# Tuning an antibody against a cupin protein, swap by swap

The target is a cupin domain-containing protein from Actinomycetes, possibly just one domain of it, and the binder is an antibody Fv.

Target sequence: MSMDVRIVNAADARDIPVDEAMTVFEYFSESDSRQVSLVTAELDGLHSNRVNHRSAKLYFVISGKLRVNADGVEREAGPLSGVLVPPGSWVELVGESAKILIICGPAFNLADESFAE

Starting design: VH: QVQLVESGGGVVQPGRSLRLSCAASGFTFSDYIMHWVRQAPGKGLEWVAIIFRKKNRIYYADSVKGRFTISRDNSKNTLHLQMNSLRAEDTAIYYCARGLQNKNGNLRFTAMDVWGQGTTVTVSS VL: QSVLTQPPSVSEAPRQRVTISCSGSSSNKQYNDNNWYQQFPGKAPKLLIYYFNKRSSGVSDRFSGSKSGTSASLAISGLQSEDEAYYYCAANEGYSIIQVFGGGTKLTVL

Co-folded model of the target and the binder:
């Protein structure tokens, strides 16, 4: 089924509380496209260690600071920085008043996620 | 003994306000995410609001957003729900509920493991 | 718009086993969590099962939960008259921490 070009403005992106540190603003989900998904997020604190077995995740820092611990290597990303996490890599995020863009390719599906305990 | 006790329900006219309180005891209140859940007469459960532990992060059901305010006072072990601009459809039993917590504070569990007995709010002309 | 569908009622004889189903309606989204609550008339809900199949503290091992695809089930074995109650399925939509509740199932022990 073909899809038209679609625009979602910030006022129309539904806010979704994910955990104590992260709120997601959903623009496009798997129900919109199987190829990619797009959200922005506000992150302040720890977003626990997890892995997506199928999708790569692109994080782009809009504002604030993002600490990324991927497979035991910690790095910082400031505004206008991009972070690419391939499928199968464990990633933990700590935000300091961070606003970020998250793109998954293929589109995010929770069934592909595993979480540390 | 872990306990939640709601109070502040009553009968009010549409457009008026009520403030509900929930007294917690027997556990470390500040360590837990807290919820309000309501149940209209003869109906199922409806989630109303959540307040998180450390950052006072707050989220509401669309049906109450802009009219209800959840708050907590960790020094007094109390949860509150300020309900303004009440409507007939807000008529329900309101339950205070404690979010389940795993050993590391991971929020993968969304269950509510402790509930109060509820307080009844009736909005009628 | 997630709606969790439960049968409105189920019944079974004492000492038998009953299963209560819970399924998402027309959603392609998978559940991050699934929980079951018991509610007697005039009483608050009580958590029975969390995270698909884990029993809450003090809950009899006669109660068990399971998951299959986008569906979940509560099973009650060795039915007793005191098991008559409403049973609510709850789950979160996608990655949201917010629960959606099913409409409830009335269990009658014959």
């Amino acid at each position: 089924m073909s899809m038209d070009v679609r625009i979602v403005n910030a006022a129309d992106a539904r806010d979704i509380p994910v955990d104590e540190a992260m709120t997601v603003f959903e623009y496009f989900s798997e129900s919109d496209s199987r190829q990619v998904s797009l959200v922005t997020a506000e992150l302040d604190g720890l977003h626990s260690n997890r892995v997506n077995h199928r999708s790569a995740k692109l994080y782009f820092v809009i504002s604030g600071k993002l600490r990324v611990n991927a497979d035991g290597v910690e790095r910082e990303a400031g505004p206008l920085s991009g972070v690419l996490v391939p499928p199968g890599s464990w990633v933990e995020l700590v935000g300091e008043s961070a606003k970020i863009l998250i793109i998954c390719g293929p589109a995010f599906n929770l069934a592909d996620e595993s979480f540390a305990e | 003994q872990v306990q939640l006790v709601e109070s502040g329900g009553g009968v009010v006219q549409p457009g008026r306000s009520l403030r509900l309180s929930c007294a917690a005891s027997g556990f470390t209140f500040s360590d837990y995410i807290m919820h309000w859940v309501r149940q209209a007469p003869g109906k199922g459960l409806e989630w109303v609001a959540i307040i998180f532990r450390k950052k006072n992060r707050i989220y509401y059901a669309d049906s109450v957003k802009g009219r209800f305010t959840i708050s907590r006072d960790n020094s007094k072990n109390t949860l509150h729900l300020q309900m303004n601009s009440l409507r007939a459809e807000d008529t329900a039993i309101y339950y205070c509920a404690r979010g389940l917590q795993n050993k590391n504070g991971n929020l993968r569990f969304t269950a509510m493991d402790v509930w109060g007995q509820g307080t009844t709010v009736t909005v009628s002309s | 718009q997630s709606v969790l569908t439960q049968p409105p009622s189920v019944s079974e004889a004492p000492r038998q086993r009953v299963t209560i189903s819970c399924s998402g309606s027309s959603s392609n989204k998978q559940y991050n969590d699934n929980n079951w609550y018991q509610q007697f008339p005039g009483k608050a809900p009580k958590l029975l099962i969390y995270y698909f199949n884990k029993r809450s503290s003090g809950v009899s091992d006669r109660f068990s939960g399971s998951k299959s695809g986008t569906s979940a089930s509560l099973a009650i074995s060795g039915l007793q008259s005191e098991d008559e109650a409403y049973y609510y399925c709850a789950a979160n939509e996608g990655y949201s921490i917010i629960q959606v509740f099913g409409g409830g199932t009335k269990l009658t022990v014959l």

All structures here are computed, and every change in binding is a model's prediction rather than a measurement. Residues are numbered sequentially along each chain. Antibody residues are labelled heavy or light, and the rest belong to the target.

The starting design sits across the target's strand and loop from I16 to V24. From CDR-H2, heavy R57 hydrogen-bonds to the loop's backbone, while heavy R53 and heavy K55 form salt bridges with E20 and D44. From CDR-L3, light Y95 lies against I16, V18, V24 and F108, and light I97 and light I98 meet P17. CDR-H3 and CDR-L1 reach the target's C-terminal stretch.

Each round changes the incumbent, the best design so far.

## 1. Heavy R57Y

Heavy R57Y comes out far behind in the prediction. The arginine hydrogen-bonds to T23 and the backbone of D19, E20 and M22. With tyrosine, the model cannot place the antibody with confidence. A rigid ring with one hydroxyl probably cannot replace a flexible side chain tipped with several donors. Arginine stays.

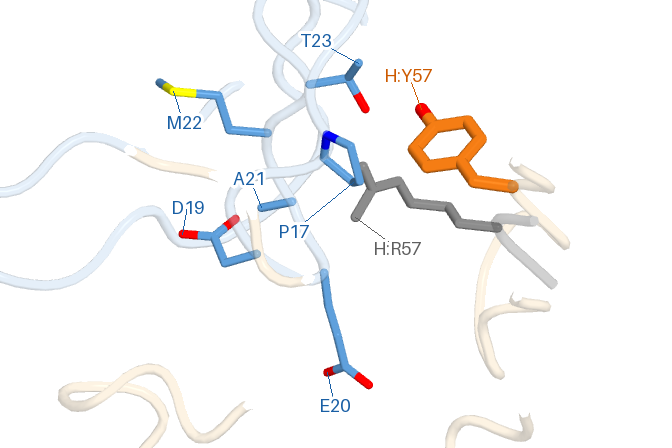
Heavy R57Y beside D19, E20, M22 and T23, with the old side chain gray, the new one orange and target residues blue. Only one of the repeated predictions is pictured each time, with dashes for its possible hydrogen bonds; only those that persist from model to model count as bonds in the text.

## 2. Heavy R53K/light Y95M

With heavy R53K/light Y95M, predicted binding is essentially unchanged. Lysine keeps the salt bridge to E20, though a backbone hydrogen bond goes. Methionine still covers I16, V18 and F108, but loses V24 and the tyrosine's hydrogen bond to E26. Each swap preserves some of the old chemistry, positive charge or hydrophobic bulk, which may explain the tie. Neither is kept.

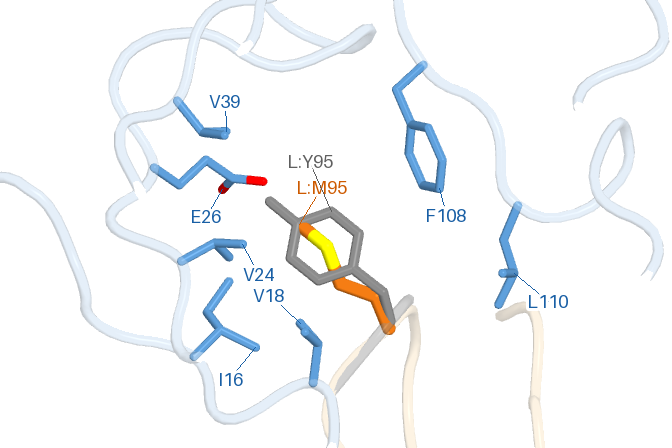
Light Y95M among I16, V18, V24, E26 and F108.

## 3. Heavy L107G/light Y95I

Heavy L107G/light Y95I comes out ahead in the prediction. In CDR-H3, leucine rested against D19 and E20, whereas glycine only grazes D19. Isoleucine gives up the E26 bond but keeps I16, V18, V24 and F108, and heavy F52 gains contact with P17.

Removing a greasy side chain from beside acidic residues could help, as could a compact fit to the hydrophobic patch. Neither swap can be credited alone, and both enter the incumbent.

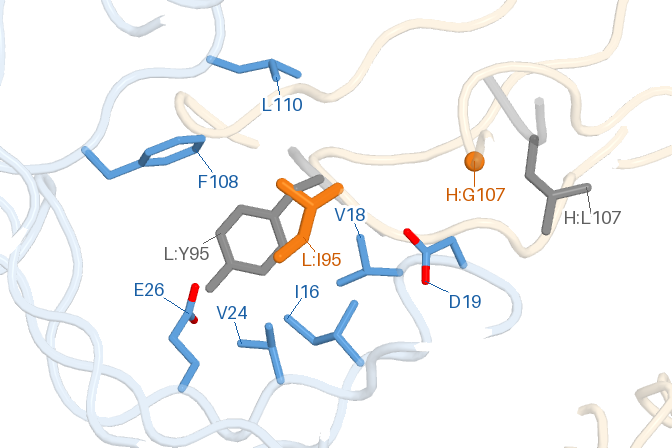
Light Y95I and heavy L107G with I16, V18, D19, V24 and F108.

## 4. Heavy R57I/heavy N106D

Predicted binding is reduced by heavy R57I/heavy N106D. Isoleucine touches E20 but cannot make the arginine's hydrogen bonds to the loop backbone and T23, and heavy F52 loses P17. The aspartate in CDR-H3 sits closer to S48 than asparagine did. Round 1 makes the missing arginine the likelier cause, though added negative charge may also suit this acidic target poorly. Both are dropped.

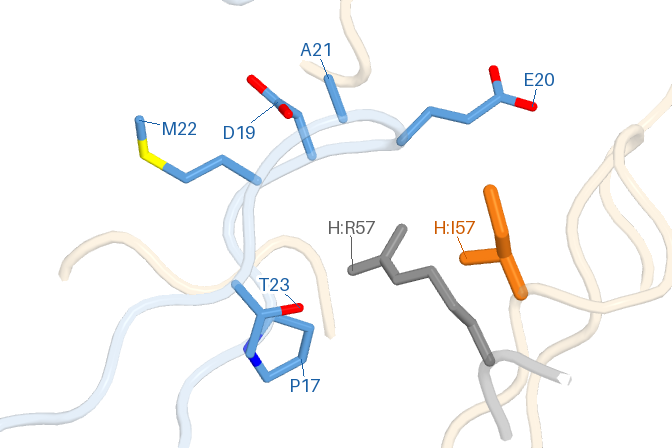
Heavy R57I next to D19, E20, M22 and T23.

## 5. Light S96D

Light S96D is expected to hurt. This CDR-L3 serine only brushes I16 and P17. Aspartate presses against I16 and heavy Y59 gains D15, but light I95 loses V24. A charge beside a hydrophobic patch may be costly, or the loop may depend on serine for its shape. Serine remains.

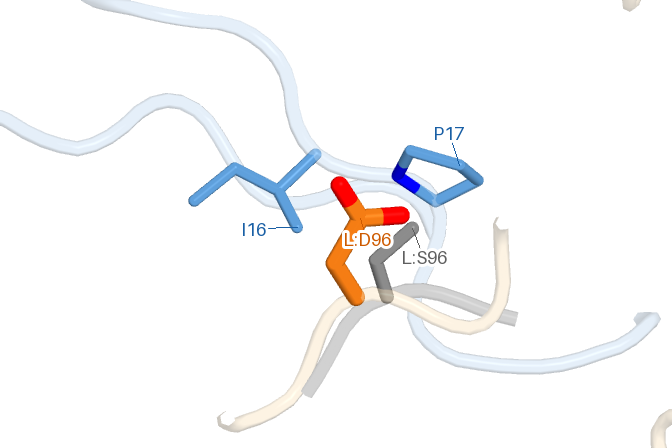
Light S96D alongside I16 and P17.

## 6. Heavy R53T

Heavy R53T leaves predicted binding about level. The arginine's salt bridge and backbone hydrogen bond to E20 disappear, and threonine finds no lasting contact. The salt bridge therefore seems dispensable, perhaps because water competes well for such charges. With nothing gained, the incumbent stands.

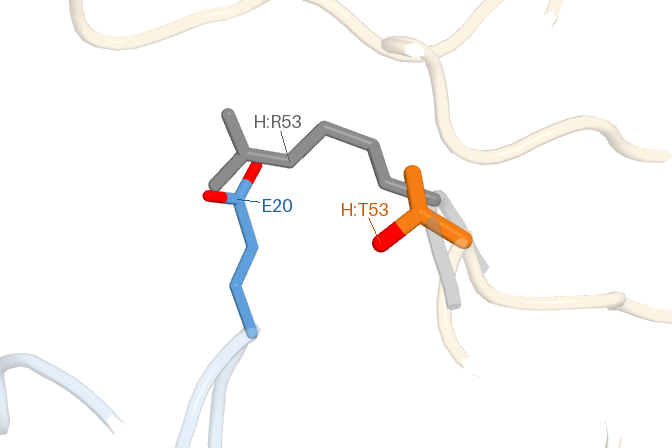
Heavy R53T near E20.

## 7. Light Y31H/light I97F

The prediction hardly moves for light Y31H/light I97F. In CDR-L1, tyrosine just reached L110, and histidine makes no consistent contact. Phenylalanine leans on V18 where isoleucine leaned on P17, while the backbone hydrogen bond to P17 survives. That bond needs no particular side chain, which may explain the tolerance. Neither swap is retained.

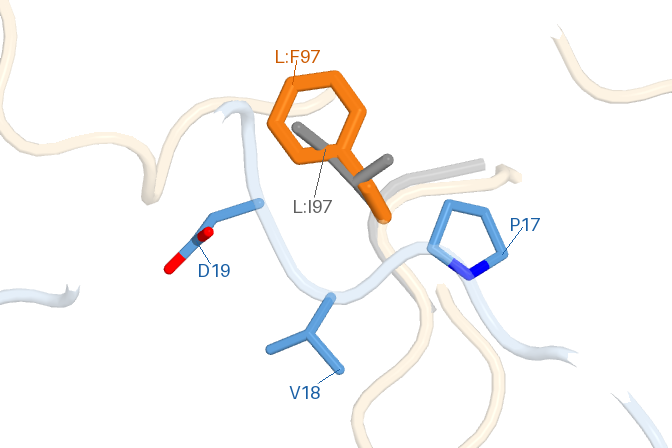
Light I97F with P17, V18 and D19.

## 8. Light Y31N

Predicted binding is improved by light Y31N. Like the tyrosine, asparagine only skims L110, so its own contacts do not explain the gain. Light I95, however, trades V24 for L110. The smaller residue may let the light chain settle differently against the hydrophobic patch. This design becomes the incumbent.

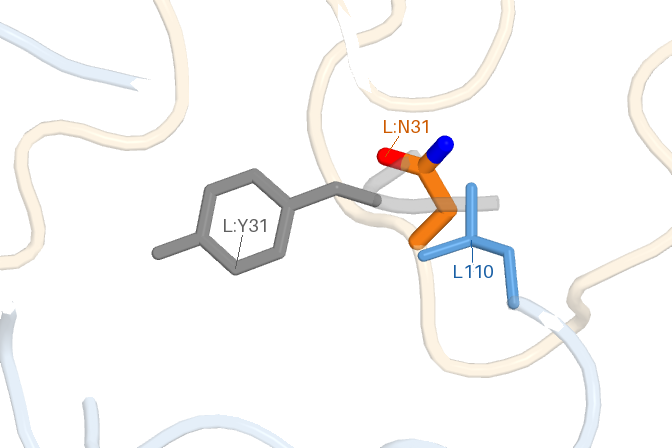
Light Y31N near L110, with the old binder laid onto the new pose.

## 9. Light S96G

Light S96G falls far behind in the prediction. Glycine grazes I16 and P17 as serine did, along with V18, and light I95 regains V24. These small shifts do not account for the drop. Glycine's flexibility might loosen CDR-L3 between the interface residues light I95 and light I97. The swap is discarded.

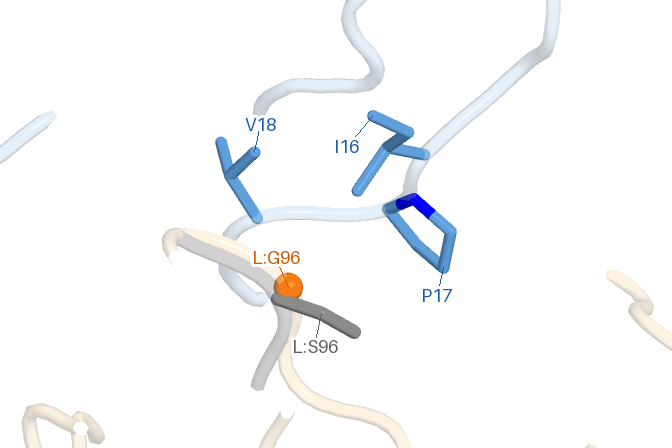
Light S96G beside I16, P17 and V18.

## 10. Heavy R57Y

Tried on the current incumbent, heavy R57Y is expected to hurt badly. This time there is a pose to inspect: tyrosine has only glancing contact with T23 and E42, and the bonds to the D19, E20 and M22 backbone are gone. Light N31 gains a hydrogen bond to the E113 backbone, evidently too little to compensate. Arginine stays.

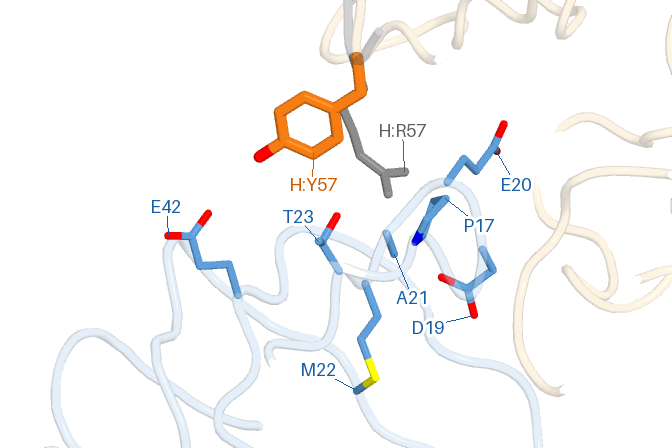
Heavy R57Y with D19, E20, M22, T23 and E42.

## 11. Heavy F109K

Heavy F109K is expected to help. This CDR-H3 phenylalanine had no stable contact with the target, whereas lysine forms a salt bridge with E117, the last residue of the sequence shown. Heavy G105 also gains a backbone hydrogen bond to S48, heavy R108 reaches L110, and heavy K54 meets D44. Pairing with the acidic tail plausibly steadies the whole loop. Lysine joins the incumbent.

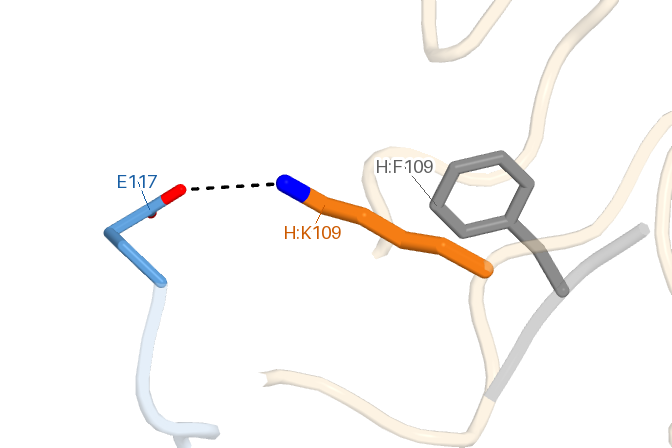
Heavy F109K and E117.

## 12. Heavy R108K

Heavy R108K comes out behind in the prediction. Arginine lies against L110 and F115, while lysine only brushes V18. Heavy N106 also loses F115, heavy G107 its bond to S48, and heavy K54 its contact with D44. Since the charge is the same, shape probably matters: arginine's flat guanidinium group suits nonpolar and aromatic surfaces. The incumbent holds.

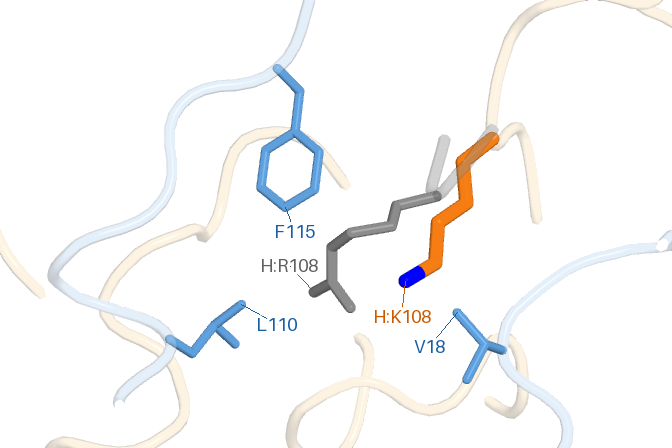
Heavy R108K among V18, L110 and F115.

## 13. Light S96A

With light S96A, predicted binding is reduced. Alanine makes much the same faint contacts as serine, plus V18, while heavy K54 loses D44 and light N28 loses its snug fit against L110. Aspartate, glycine and alanine have now all fared worse, suggesting that serine's small, neutral hydroxyl supports the loop, although the target contacts cannot show this. Serine is retained.

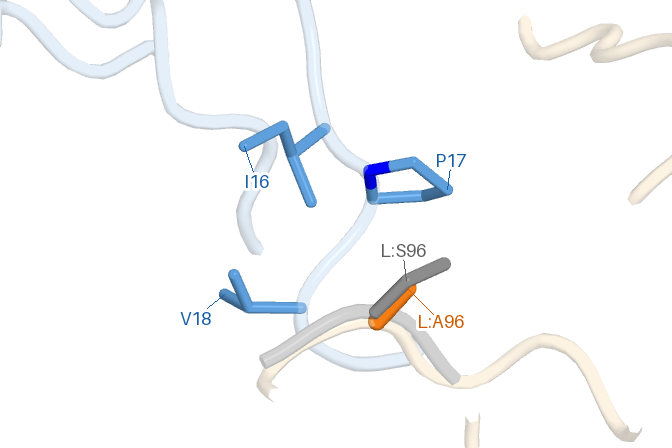
Light S96A next to I16, P17 and V18.

## 14. Heavy R108K/light S96A

Heavy R108K/light S96A brings a large drop in predicted binding. Lysine keeps F115 here but loses L110, and alanine skims I16 and P17 as serine did. Heavy F52, heavy K54 and heavy G105 lose contacts with P17, D44 and S48, respectively. Each swap was unfavorable alone, and their costs appear to accumulate. Both are set aside.

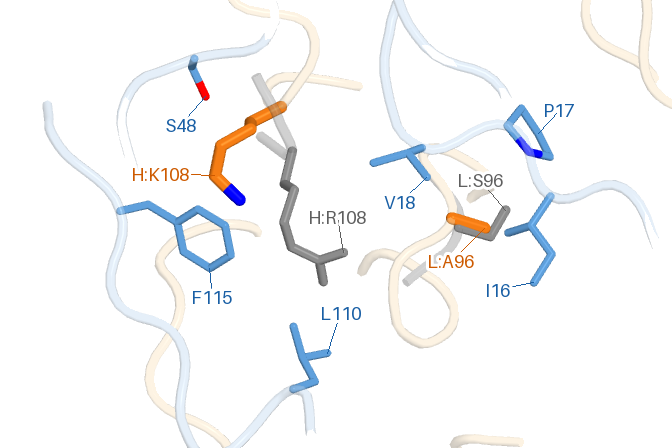
Heavy R108K and light S96A with I16, P17, S48, L110 and F115.

## 15. Heavy Y59F/light I97R

Heavy Y59F/light I97R lands far behind in the prediction. Phenylalanine still touches P17 and T23, but lacks the hydroxyl that bonded to T23. Arginine keeps the backbone bond to P17 but loses isoleucine's side-chain contact with P17 and D19. Heavy R53 and heavy K54 gain backbone bonds to E20, while contacts with D44, S48 and F115 are lost.

The missing hydroxyl or the charge in a formerly hydrophobic spot could be responsible, and this round cannot separate them. Neither goes forward.

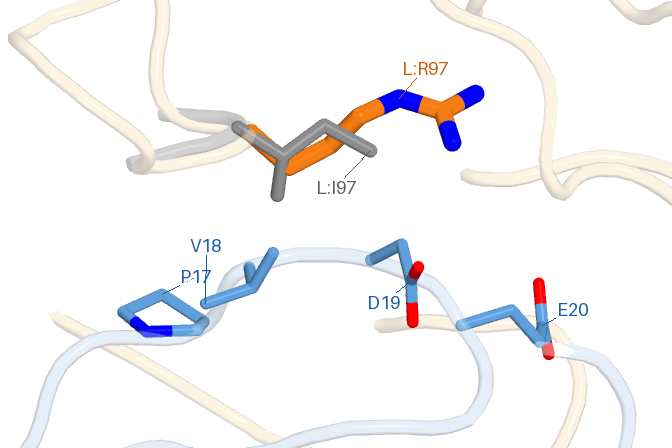
Light I97R beside P17, V18, D19 and E20.

## 16. Light N28Y

Predicted binding is about the same with light N28Y. This CDR-L1 asparagine rests against L110 and hydrogen-bonds to its backbone, while tyrosine hardly reaches it. Light Q30 picks up L110 and F115, which may offset the loss. The incumbent is unchanged.

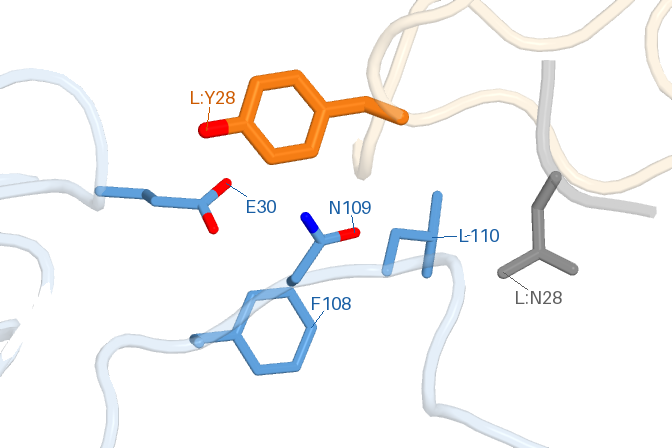
Light N28Y near F108, N109 and L110, with the old binder laid onto the new pose.

## What this target wants

The best design comes from round 11 and carries heavy L107G/heavy F109K/light Y31N/light Y95I. It is far ahead of the start in predicted binding, with a confidently modelled interface.

Final design: VH: QVQLVESGGGVVQPGRSLRLSCAASGFTFSDYIMHWVRQAPGKGLEWVAIIFRKKNRIYYADSVKGRFTISRDNSKNTLHLQMNSLRAEDTAIYYCARGLQNKNGNGRKTAMDVWGQGTTVTVSS VL: QSVLTQPPSVSEAPRQRVTISCSGSSSNKQNNDNNWYQQFPGKAPKLLIYYFNKRSSGVSDRFSGSKSGTSASLAISGLQSEDEAYYYCAANEGISIIQVFGGGTKLTVL

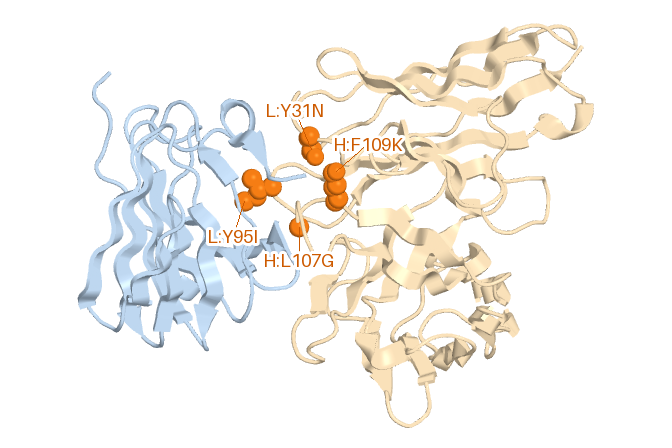
The final complex, with the target pale blue, the binder pale orange and side chains that differ from the start as orange spheres.

The predictions favor arginine at heavy 57, donating hydrogen bonds to T23 and the backbone of the D19 to M22 turn. They also favor arginine at heavy 108, against L110 and F115, and lysine at heavy 109, paired with E117. Charge alone is not the rule: lysine does not replace heavy R108, and heavy R53's salt bridge can go at little predicted cost.

The patch of I16, V18, F108 and L110 suits a hydrophobic side chain at light 95. Isoleucine there was favored together with glycine at heavy 107, whose backbone ends up bonded to S48. Light 96 prefers serine, and light 31 does better with asparagine than tyrosine, though neither makes much direct contact. Around P17, the safer choice is a hydrophobic residue at light 97 with its backbone bond intact, plus tyrosine at heavy 59 to reach T23.

The predictions argue against replacing heavy R57, heavy R108 or light S96, and against combining heavy Y59F with light I97R.